# Reading a nanobody interface with the MG323 RCK domain

The starting design is a 123-residue nanobody that sits mainly against the β-strands of its target, the RCK C-terminal domain of the uncharacterized Mycoplasma genitalium protein MG323.

Target sequence: HGLENEIINLGNEIIFIRSAVNNKAFFNKRLEEINFRQNTDANIISIMRSNKTVVFPLGPNTEIQPGDIITAVCQQKSLNKYLNYINP

Starting nanobody: QVQLVESGGGLVQAGGSLRLSCAASESTFIILLMGWFRQAPGPEREFVATIVTNDGGTYYRNSVKGRFTISRDNAKNTVYLQMNNMKPEDTAVYYCAAFALNLAPPDKLAVYWGQGTQVTVSS

The two are predicted to dock like this:
């Protein structure tokens, strides 16, 4: 709850999602360990730390940390898979 | 502010090709993704293709897959849309879009649009 997901749907096919990360299994894990794209078909395109520092560009060694807000992009068909993965 | 400048539109016969380009002319924002949308006569602006800045990942509308290719110039904030084997239903005003994050404060995602370029496919 709160500001977990801010969704922008353009052209009825492309979705931008800004999400708080609540899946504790991701904390302090590298993006390559999480296999986010493989599990969701969504791309994480930036991370904002709790101190409002933006992490960009992202790499496989970039870690998810408690308090992170991610921005992701996906096709509309992948939205539920993304939501279930980031906040089960 | 992100300013987007499109070029490359025009008239083409069915089966022909056009290449659109879009240059972003501002560096105070992080541009996360760029893409193309189009509007035919009617109310809806439809998605065509996008490319993610970070890793070059692409998304395409199903009806253009295999015919259109989006690409990005790594040295500049410029994207291209190569449109091959064009059909009359591709006729539309094509808009470049940039999805960007303001650097200060970096708490809002913003969408910026170009002015549009007309593409007309005659049969």
């Amino acid at each position: 709850h709160g500001l977990e997901n801010e969704i922008i749907n353009l052209g009825n096919e492309i979705i931008f999602i800004r999400s708080a990360v609540n899946n504790k299994a991701f904390f302090n894990k590298r993006l390559e360990e999480i296999n986010f794209r493989q599990n969701t078909d969504a791309n994480i395109i930036s991370i904002m730390r709790s101190n409002k520092t933006v992490v960009f560009p992202l790499g496989p060694n970039t870690e998810i940390q408690p308090g992170d807000i991610i921005t992701a992009v996906c096709q509309q068909k992948s939205l539920n898979k993304y939501l279930n993965y980031i906040n089960p | 502010q992100v300013q987007l400048v499109e070029s490359g539109g025009g008239l083409v016969q069915a089966g022909g090709s056009l290449r659109l380009s879009c240059a972003a002319s501002e560096s105070t924002f992080i541009i996360l993704l760029m893409g193309w949308f189009r509007q035919a006569p009617g109310p809806e602006r439809e998605f065509v293709a996008t490319i993610v800045t970070n890793d070059g990942g692409t998304y395409y509308r199903n009806s253009v897959k295999g015919r259109f290719t989006i690409s990005r110039d790594n040295a500049k904030n410029t994207v291209y849309l190569q449109m091959n084997n064009m059909k009359p239903e591709d006729t539309a005003v094509y808009y470049c879009a940039a999805f960007a994050l303001n650097l200060a404060p970096p708490d809002k995602l913003a969408v910026y649009w170009g002015q549009g370029t007309q593409v007309t496919v005659s049969s």

Numbering runs sequentially along each chain and follows no antibody scheme. In CDR1, Ile30, Leu32 and Leu33 cover the target's Phe16, Ile45, Val54, Phe56 and Val73. In CDR2, Asn54 and Tyr59 hydrogen-bond to the target backbone at Leu58 and Val73, respectively. CDR3 rests on target Leu10, Phe16 and Val54, while framework residues Phe37 and Phe47 meet target Ile14.

All structures and binding outcomes here are predictions from modeled complexes, with nothing measured. Each trial mutates the baseline, meaning the best design so far.

## 1. Thr53Val

What effect does Thr53Val have on binding?

Prediction: Negligible. In CDR2, Thr53 lies against target Phe56, which valine only grazes. Neither that contact nor the threonine hydroxyl seems to matter much. The starting design remains the baseline.

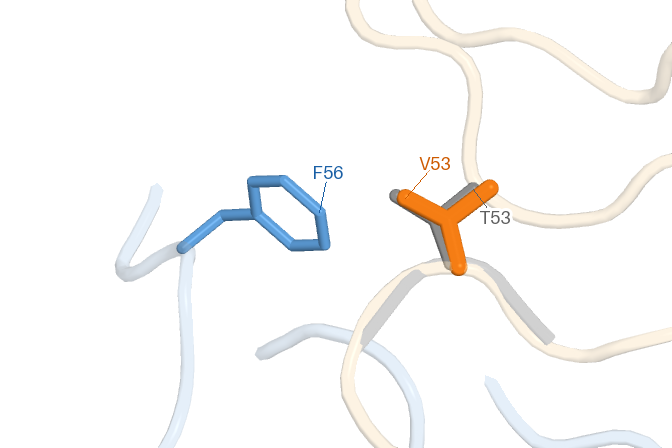
Thr53Val beside target Phe56, with the old side chain gray, the new one orange and target residues blue. The close-ups each come from a single predicted structure, whose polar contacts are dashed; only those that persist from model to model count as bonds in the text.

## 2. Asn54Phe and Tyr59Asn

Could Asn54Phe with Tyr59Asn boost affinity for the target?

Prediction: No, it likely reduces binding sharply. The mutations replace both CDR2 residues that hydrogen-bond to the target backbone, and remove the ring lying on target Ile14, Val73, Cys74 and Gln75. The variant cannot be placed reliably on the target, and the blame cannot be divided between the two changes.

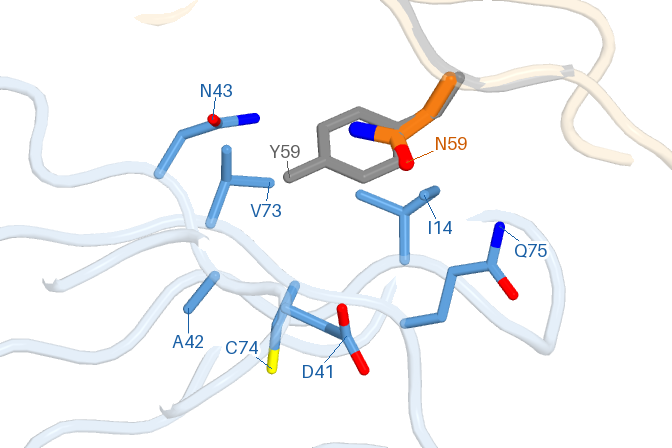
Tyr59Asn with target residues including Ile14, Asn43 and Val73.

## 3. Leu101Val

Is the Leu101Val variant a weaker or stronger partner for the target?

Prediction: Weaker, it appears. Leu101 in CDR3 reaches target Val54, whereas the shorter valine finds no lasting partner. Packing shifts elsewhere too, as binder Leu32 replaces Leu33 against target Phe16. Valine branches close to the backbone, which may disturb the loop.

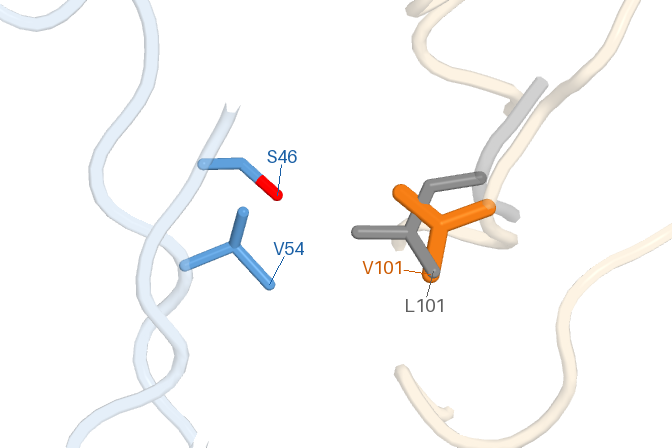
Leu101Val near target Ser46 and Val54.

## 4. Gly57Glu and Tyr59Phe

Do Gly57Glu and Tyr59Phe make a poorer binder than the baseline?

Prediction: Yes, a poorer binder. The new CDR2 glutamate gains a salt bridge to target Arg37 and a hydrogen bond to target Asn43. Phenylalanine still touches target Ile14 and Val73, but loses the backbone hydrogen bond and the packing against Cys74 and Gln75. Those losses may outweigh the gains, although neither mutation is tested alone.

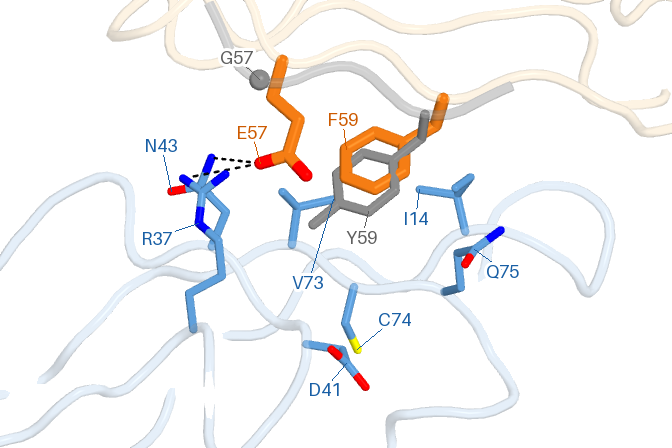
Gly57Glu and Tyr59Phe with target Ile14, Arg37, Asn43 and Val73.

## 5. Asn54Leu

What, briefly, does Asn54Leu do to binding?

Prediction: A steep decline. Binder Asn54 nestles against the target loop at Pro57 and Leu58. Leucine is similar in size, but the variant has no dependable binding pose. A plausible cause is that leucine's side chain cannot hydrogen-bond to the target backbone.

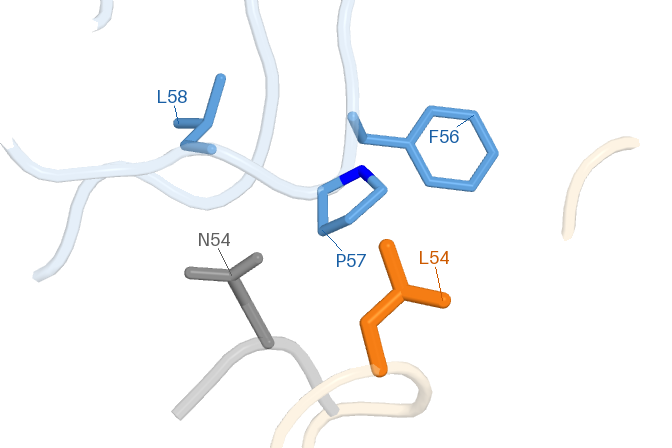
Asn54Leu beside target Phe56, Pro57 and Leu58.

## 6. Leu33Phe and Val111Leu

Could Leu33Phe with Val111Leu strengthen binding?

Prediction: No, binding likely falls a long way. In the baseline, Leu33 of CDR1 sits on target Phe16 and Val73, and Val111 of CDR3 on target Leu10. Both replacements are hydrophobic but larger, so crowding at either site is possible. The modeled complex is too uncertain to confirm it.

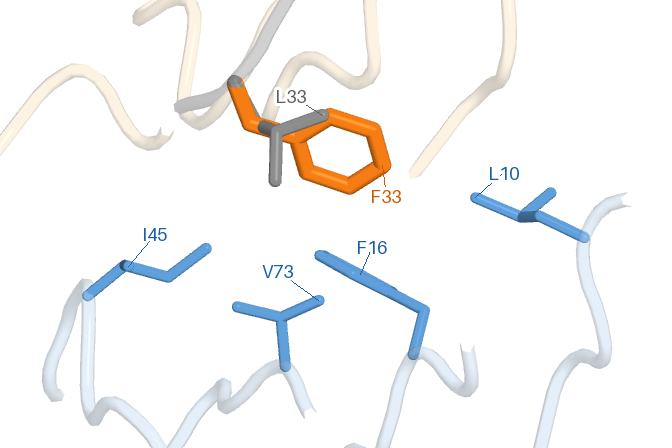
Leu33Phe among target Leu10, Phe16, Ile45 and Val73.

## 7. Asp107Glu

Does Asp107Glu make the nanobody a weaker or stronger partner?

Prediction: Weaker, it appears. This CDR3 position keeps its backbone hydrogen bond to target Arg18, and the longer side chain adds contact with target Met48 and a salt bridge to target Lys52. Only the contact of binder Thr53 with target Phe56 disappears, so the contacts do not explain the decline.

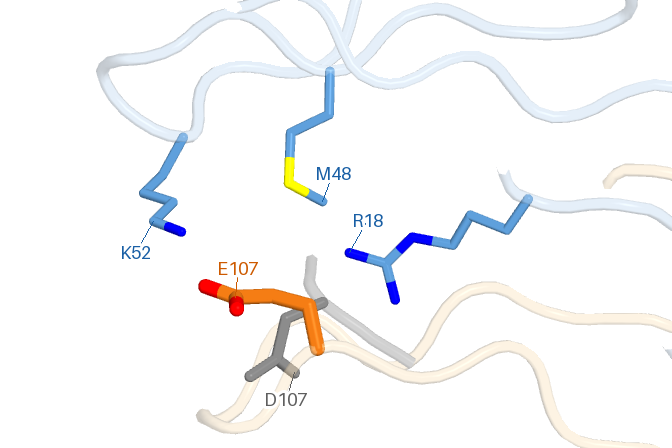
Asp107Glu with target Arg18, Met48 and Lys52.

## 8. Asn54Arg

Is the Asn54Arg variant a poorer binder than the baseline?

Prediction: Yes, a poorer one. Arginine lies along target Phe56 and Pro57 but gives up both packing and hydrogen bonding at target Leu58. It can donate hydrogen bonds, yet is probably too long to make this one. A new contact between binder Trp113 and target Leu10 does not appear to compensate.

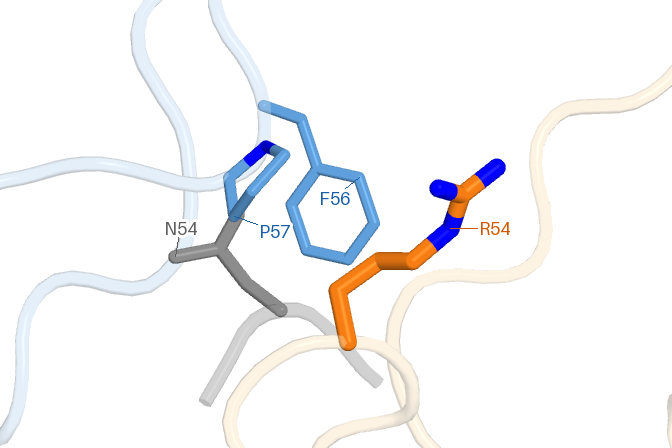
Asn54Arg near target Phe56 and Pro57, with the old binder laid onto the new pose.

## 9. Val52Phe and Tyr59Phe

Which word describes the binding consequence of Val52Phe with Tyr59Phe?

Prediction: Decline. In CDR2, Val52 touches target Ile45, and the larger ring also reaches target Asn43 and Val73. However, binder positions 54 and 59 both lose their hydrogen bonds to the target backbone. Extra packing seems a poor trade for those bonds, though each mutation's share is unknown.

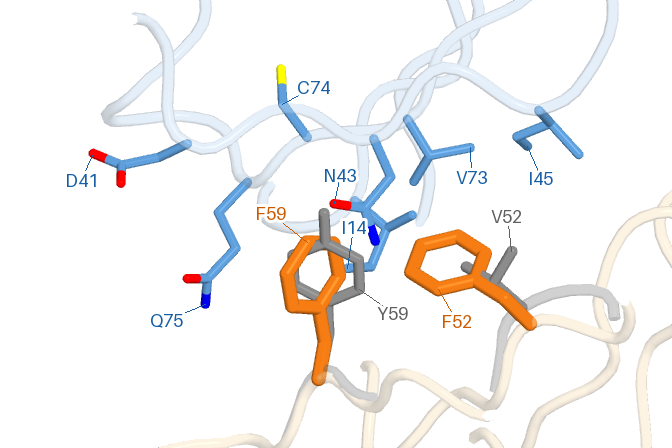
Val52Phe and Tyr59Phe with target Ile14, Asn43, Ile45 and Val73.

## 10. Pro106Tyr

Could Pro106Tyr tighten the nanobody's hold on the target?

Prediction: No, it likely loosens it. Pro106 in CDR3 rests on target Val54, while tyrosine lies against target Lys52 instead. Proline also restricts the backbone, so the cost may come from a more flexible loop as well as the lost hydrophobic contact.

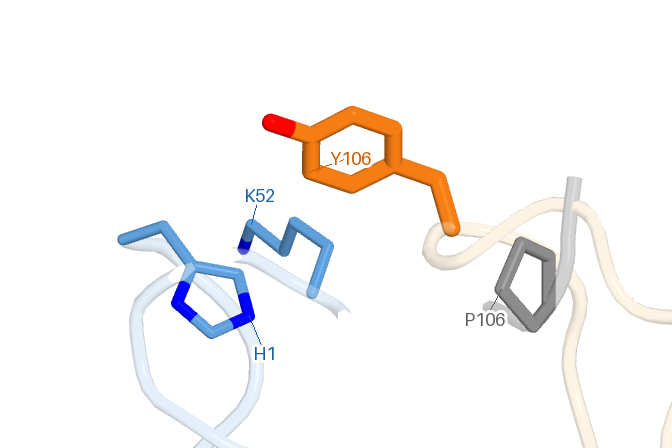
Pro106Tyr near target His1 and Lys52, with the old binder laid onto the new pose.

## 11. Leu33Ala and Phe99Ser

Do Leu33Ala and Phe99Ser give a weaker or stronger partner?

Prediction: Weaker, it appears. Binder Leu33 and Phe99 both touch target Phe16, and also reach target Val73 and Leu10, respectively. Shrinking both probably leaves this hydrophobic patch poorly covered, but the variant's placement is too uncertain to describe new contacts.

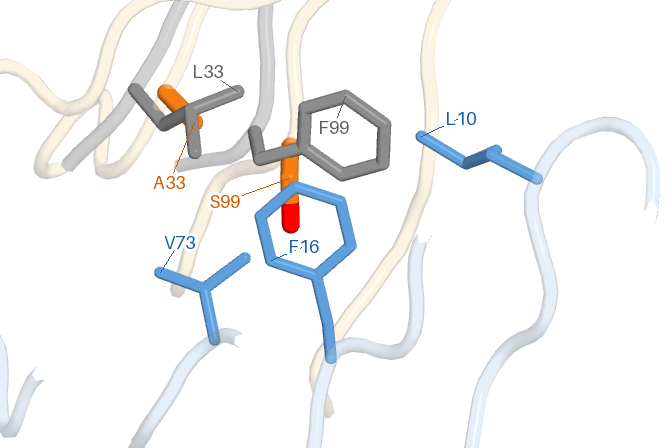
Leu33Ala and Phe99Ser with target Leu10, Phe16 and Val73.

## 12. Phe99Asp

Is the Phe99Asp variant a poorer binder than the baseline?

Prediction: Yes, far poorer. A carboxylate replaces the CDR3 ring that covers target Leu10 and Phe16, and no convincing pose emerges. Burying a charge against nonpolar side chains is costly, which is the likely reason.

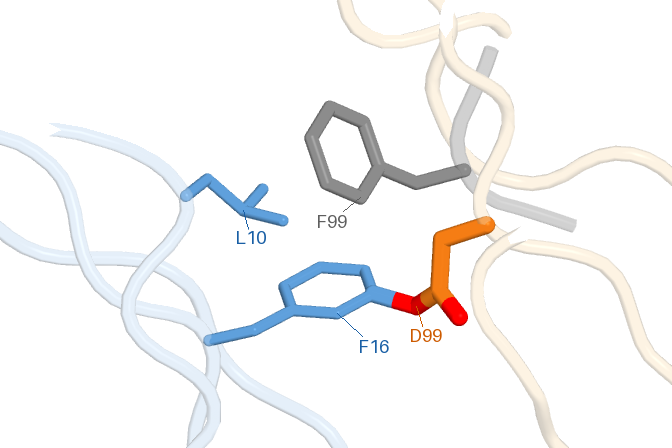
Phe99Asp beside target Leu10 and Phe16.

## 13. Leu101Gly

How does binding compare after Leu101Gly?

Prediction: Similar. Glycine loses leucine's contact with target Val54, and the interface readjusts. Binder Thr58 and Tyr59 pick up target Arg37, while binder Val52 and Phe99 let go of target Ile45 and Leu10. Since glycine is tolerated, the lost Val54 contact alone is unlikely to explain valine's result in trial 3. The baseline is still the starting design.

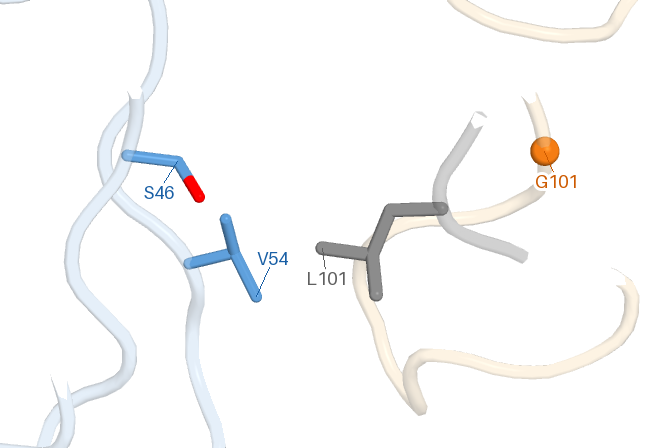
Leu101Gly near target Ser46 and Val54.

## 14. Asn54Met

Could Asn54Met boost affinity?

Prediction: No, it likely reduces binding. Methionine spreads across target Phe56, Pro57 and Leu58 but makes no hydrogen bond to their backbone. Together with leucine and arginine, it suggests that this CDR2 position benefits more from a short polar amide than from added contact area.

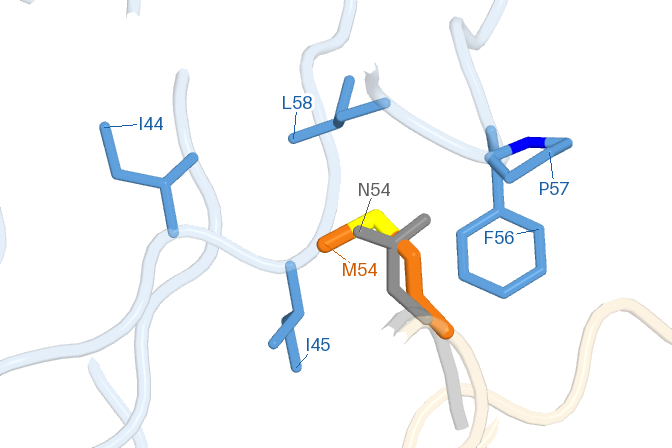
Asn54Met with target residues including Phe56, Pro57 and Leu58.

## 15. Val52Met

Is the Val52Met variant a weaker or stronger partner?

Prediction: Weaker, it appears. Methionine keeps the contact with target Ile45 and extends to target Asn43, but nearby binder Asn54 loses its packing and hydrogen bond at target Leu58. The same loss accompanies phenylalanine in trial 9, so bulk at position 52 may displace this part of CDR2.

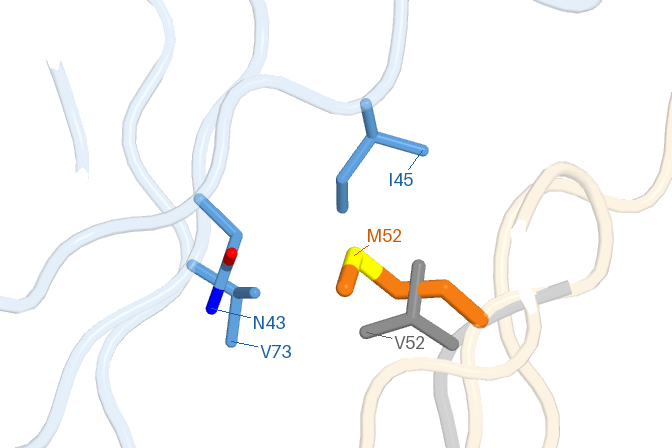
Val52Met among target Asn43, Ile45 and Val73.

## 16. Asp55Asn and Phe99Val

Do Asp55Asn and Phe99Val make a poorer binder than the baseline?

Prediction: No, a better binder. In CDR2, Asp55 only brushes target Asn43, whereas asparagine hydrogen-bonds to it. In CDR3, valine gives up target Leu10 but keeps a nonpolar surface against target Phe16, which serine and aspartate cannot offer. Binder Tyr59 also gains a hydrogen bond to target Arg37, and binder Phe37 reaches target Gly11.

Either mutation, or both, could be responsible. Both are carried into the new baseline.

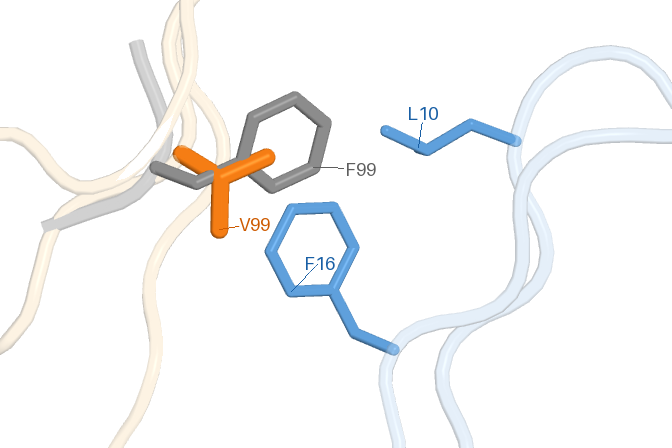
Phe99Val beside target Leu10 and Phe16.

## 17. Ile30Lys

Which word sums up the effect of Ile30Lys on binding?

Prediction: Improvement. Both side chains at this CDR1 position touch target Phe56. Lysine may lay its hydrocarbon stem on the ring while keeping its charge in water, but the contacts do not explain the gain. Indeed, binder Val52, Asn54 and Tyr59 each lose some packing, and binder Lys65 approaches the like-charged target Lys77. Lys30 joins the baseline.

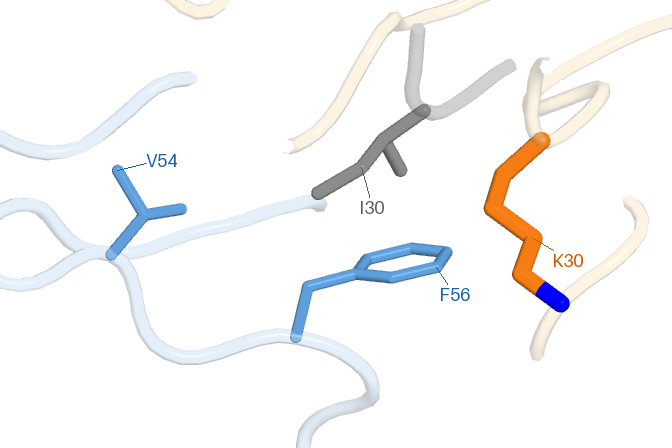
Ile30Lys near target Val54 and Phe56.

## 18. Tyr59Leu

Could Tyr59Leu strengthen binding?

Prediction: No, it likely weakens binding greatly. In this baseline, Tyr59 lies against target Ile14, Cys74 and Gln75, and hydrogen-bonds to target Asn43 and the backbone of Asp41 and Val73. With leucine, no reliable complex is found, probably because both the flat ring and its hydroxyl are gone.

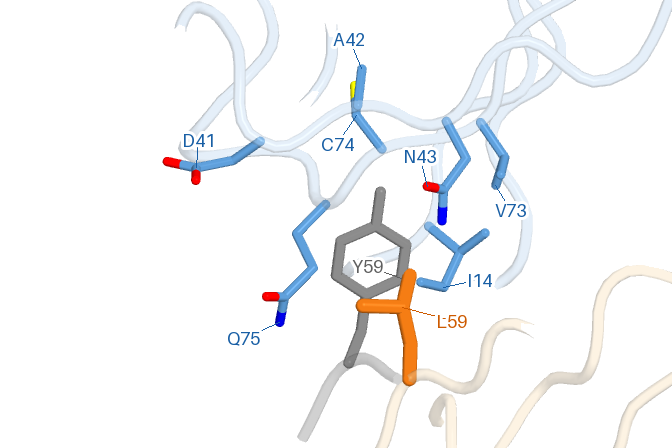
Tyr59Leu with target residues including Ile14, Asp41, Asn43 and Val73.

## 19. Thr28Asn and Lys30Ile

Do Thr28Asn and Lys30Ile give a weaker or stronger partner?

Prediction: Weaker, it appears. Position 28 in CDR1 makes no persistent target contact with either side chain. Isoleucine at 30 still touches target Phe56, and the packing lost in trial 17 returns. The result agrees with that trial's preference for lysine, although Thr28Asn may contribute. Neither mutation is kept.

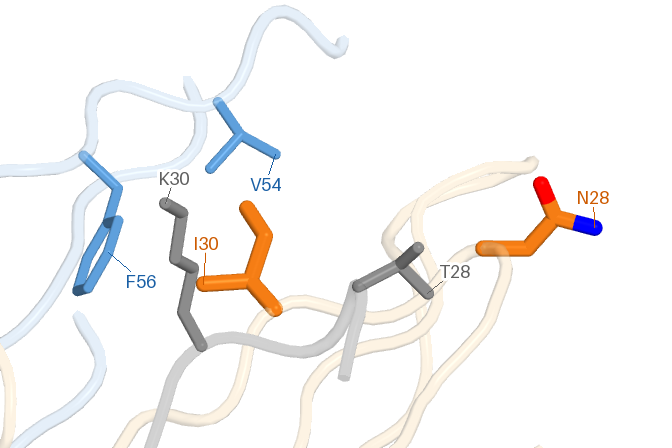
Thr28Asn and Lys30Ile with target Val54 and Phe56.

## The resulting design

The best design carries Ile30Lys, Asp55Asn and Phe99Val. It is predicted to bind far better than the starting nanobody, and its interface is modeled with confidence.

Final nanobody: QVQLVESGGGLVQAGGSLRLSCAASESTFKILLMGWFRQAPGPEREFVATIVTNNGGTYYRNSVKGRFTISRDNAKNTVYLQMNNMKPEDTAVYYCAAVALNLAPPDKLAVYWGQGTQVTVSS

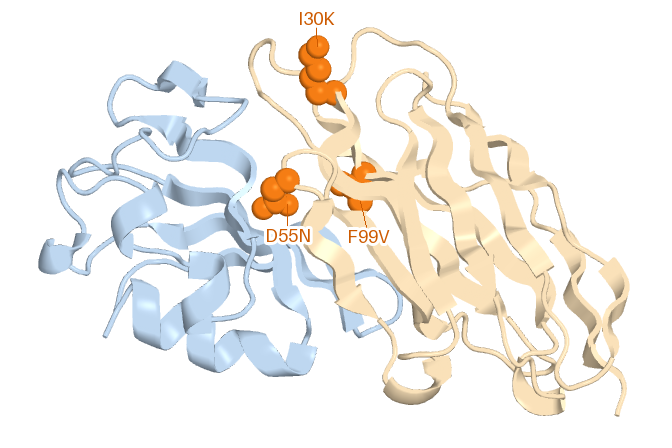
The final complex, with the target pale blue, the binder pale orange and side chains that differ from the start as orange spheres.

## What this target wants from a binder

The predictions favor hydrophobic cover of moderate size over the target's strands. Binder Leu33, Val99 and Leu109 gather on target Phe16, binder Phe37 and Val111 cover target Leu10, and binder Phe47 meets target Ile14. Target Phe56 is held by binder Lys30, Leu32 and Leu103, with lysine preferred to isoleucine at position 30.

In CDR2, they favor well-placed polar groups. Tyr59 combines ring packing with hydrogen bonds, and every variant replacing it fares worse. Asn55 suits target Asn43, though it is only tested alongside Val99. Asparagine is also preferred at binder position 54, even though its original contacts do not persist in the final model.

The predictions argue against bulk at binder position 52, a negative charge at 99, valine at 101, tyrosine at 106, glutamate at 107, and enlarging 33 and 111 together. An added contact or salt bridge is not enough to expect tighter binding, so judge each mutation by how the whole interface responds.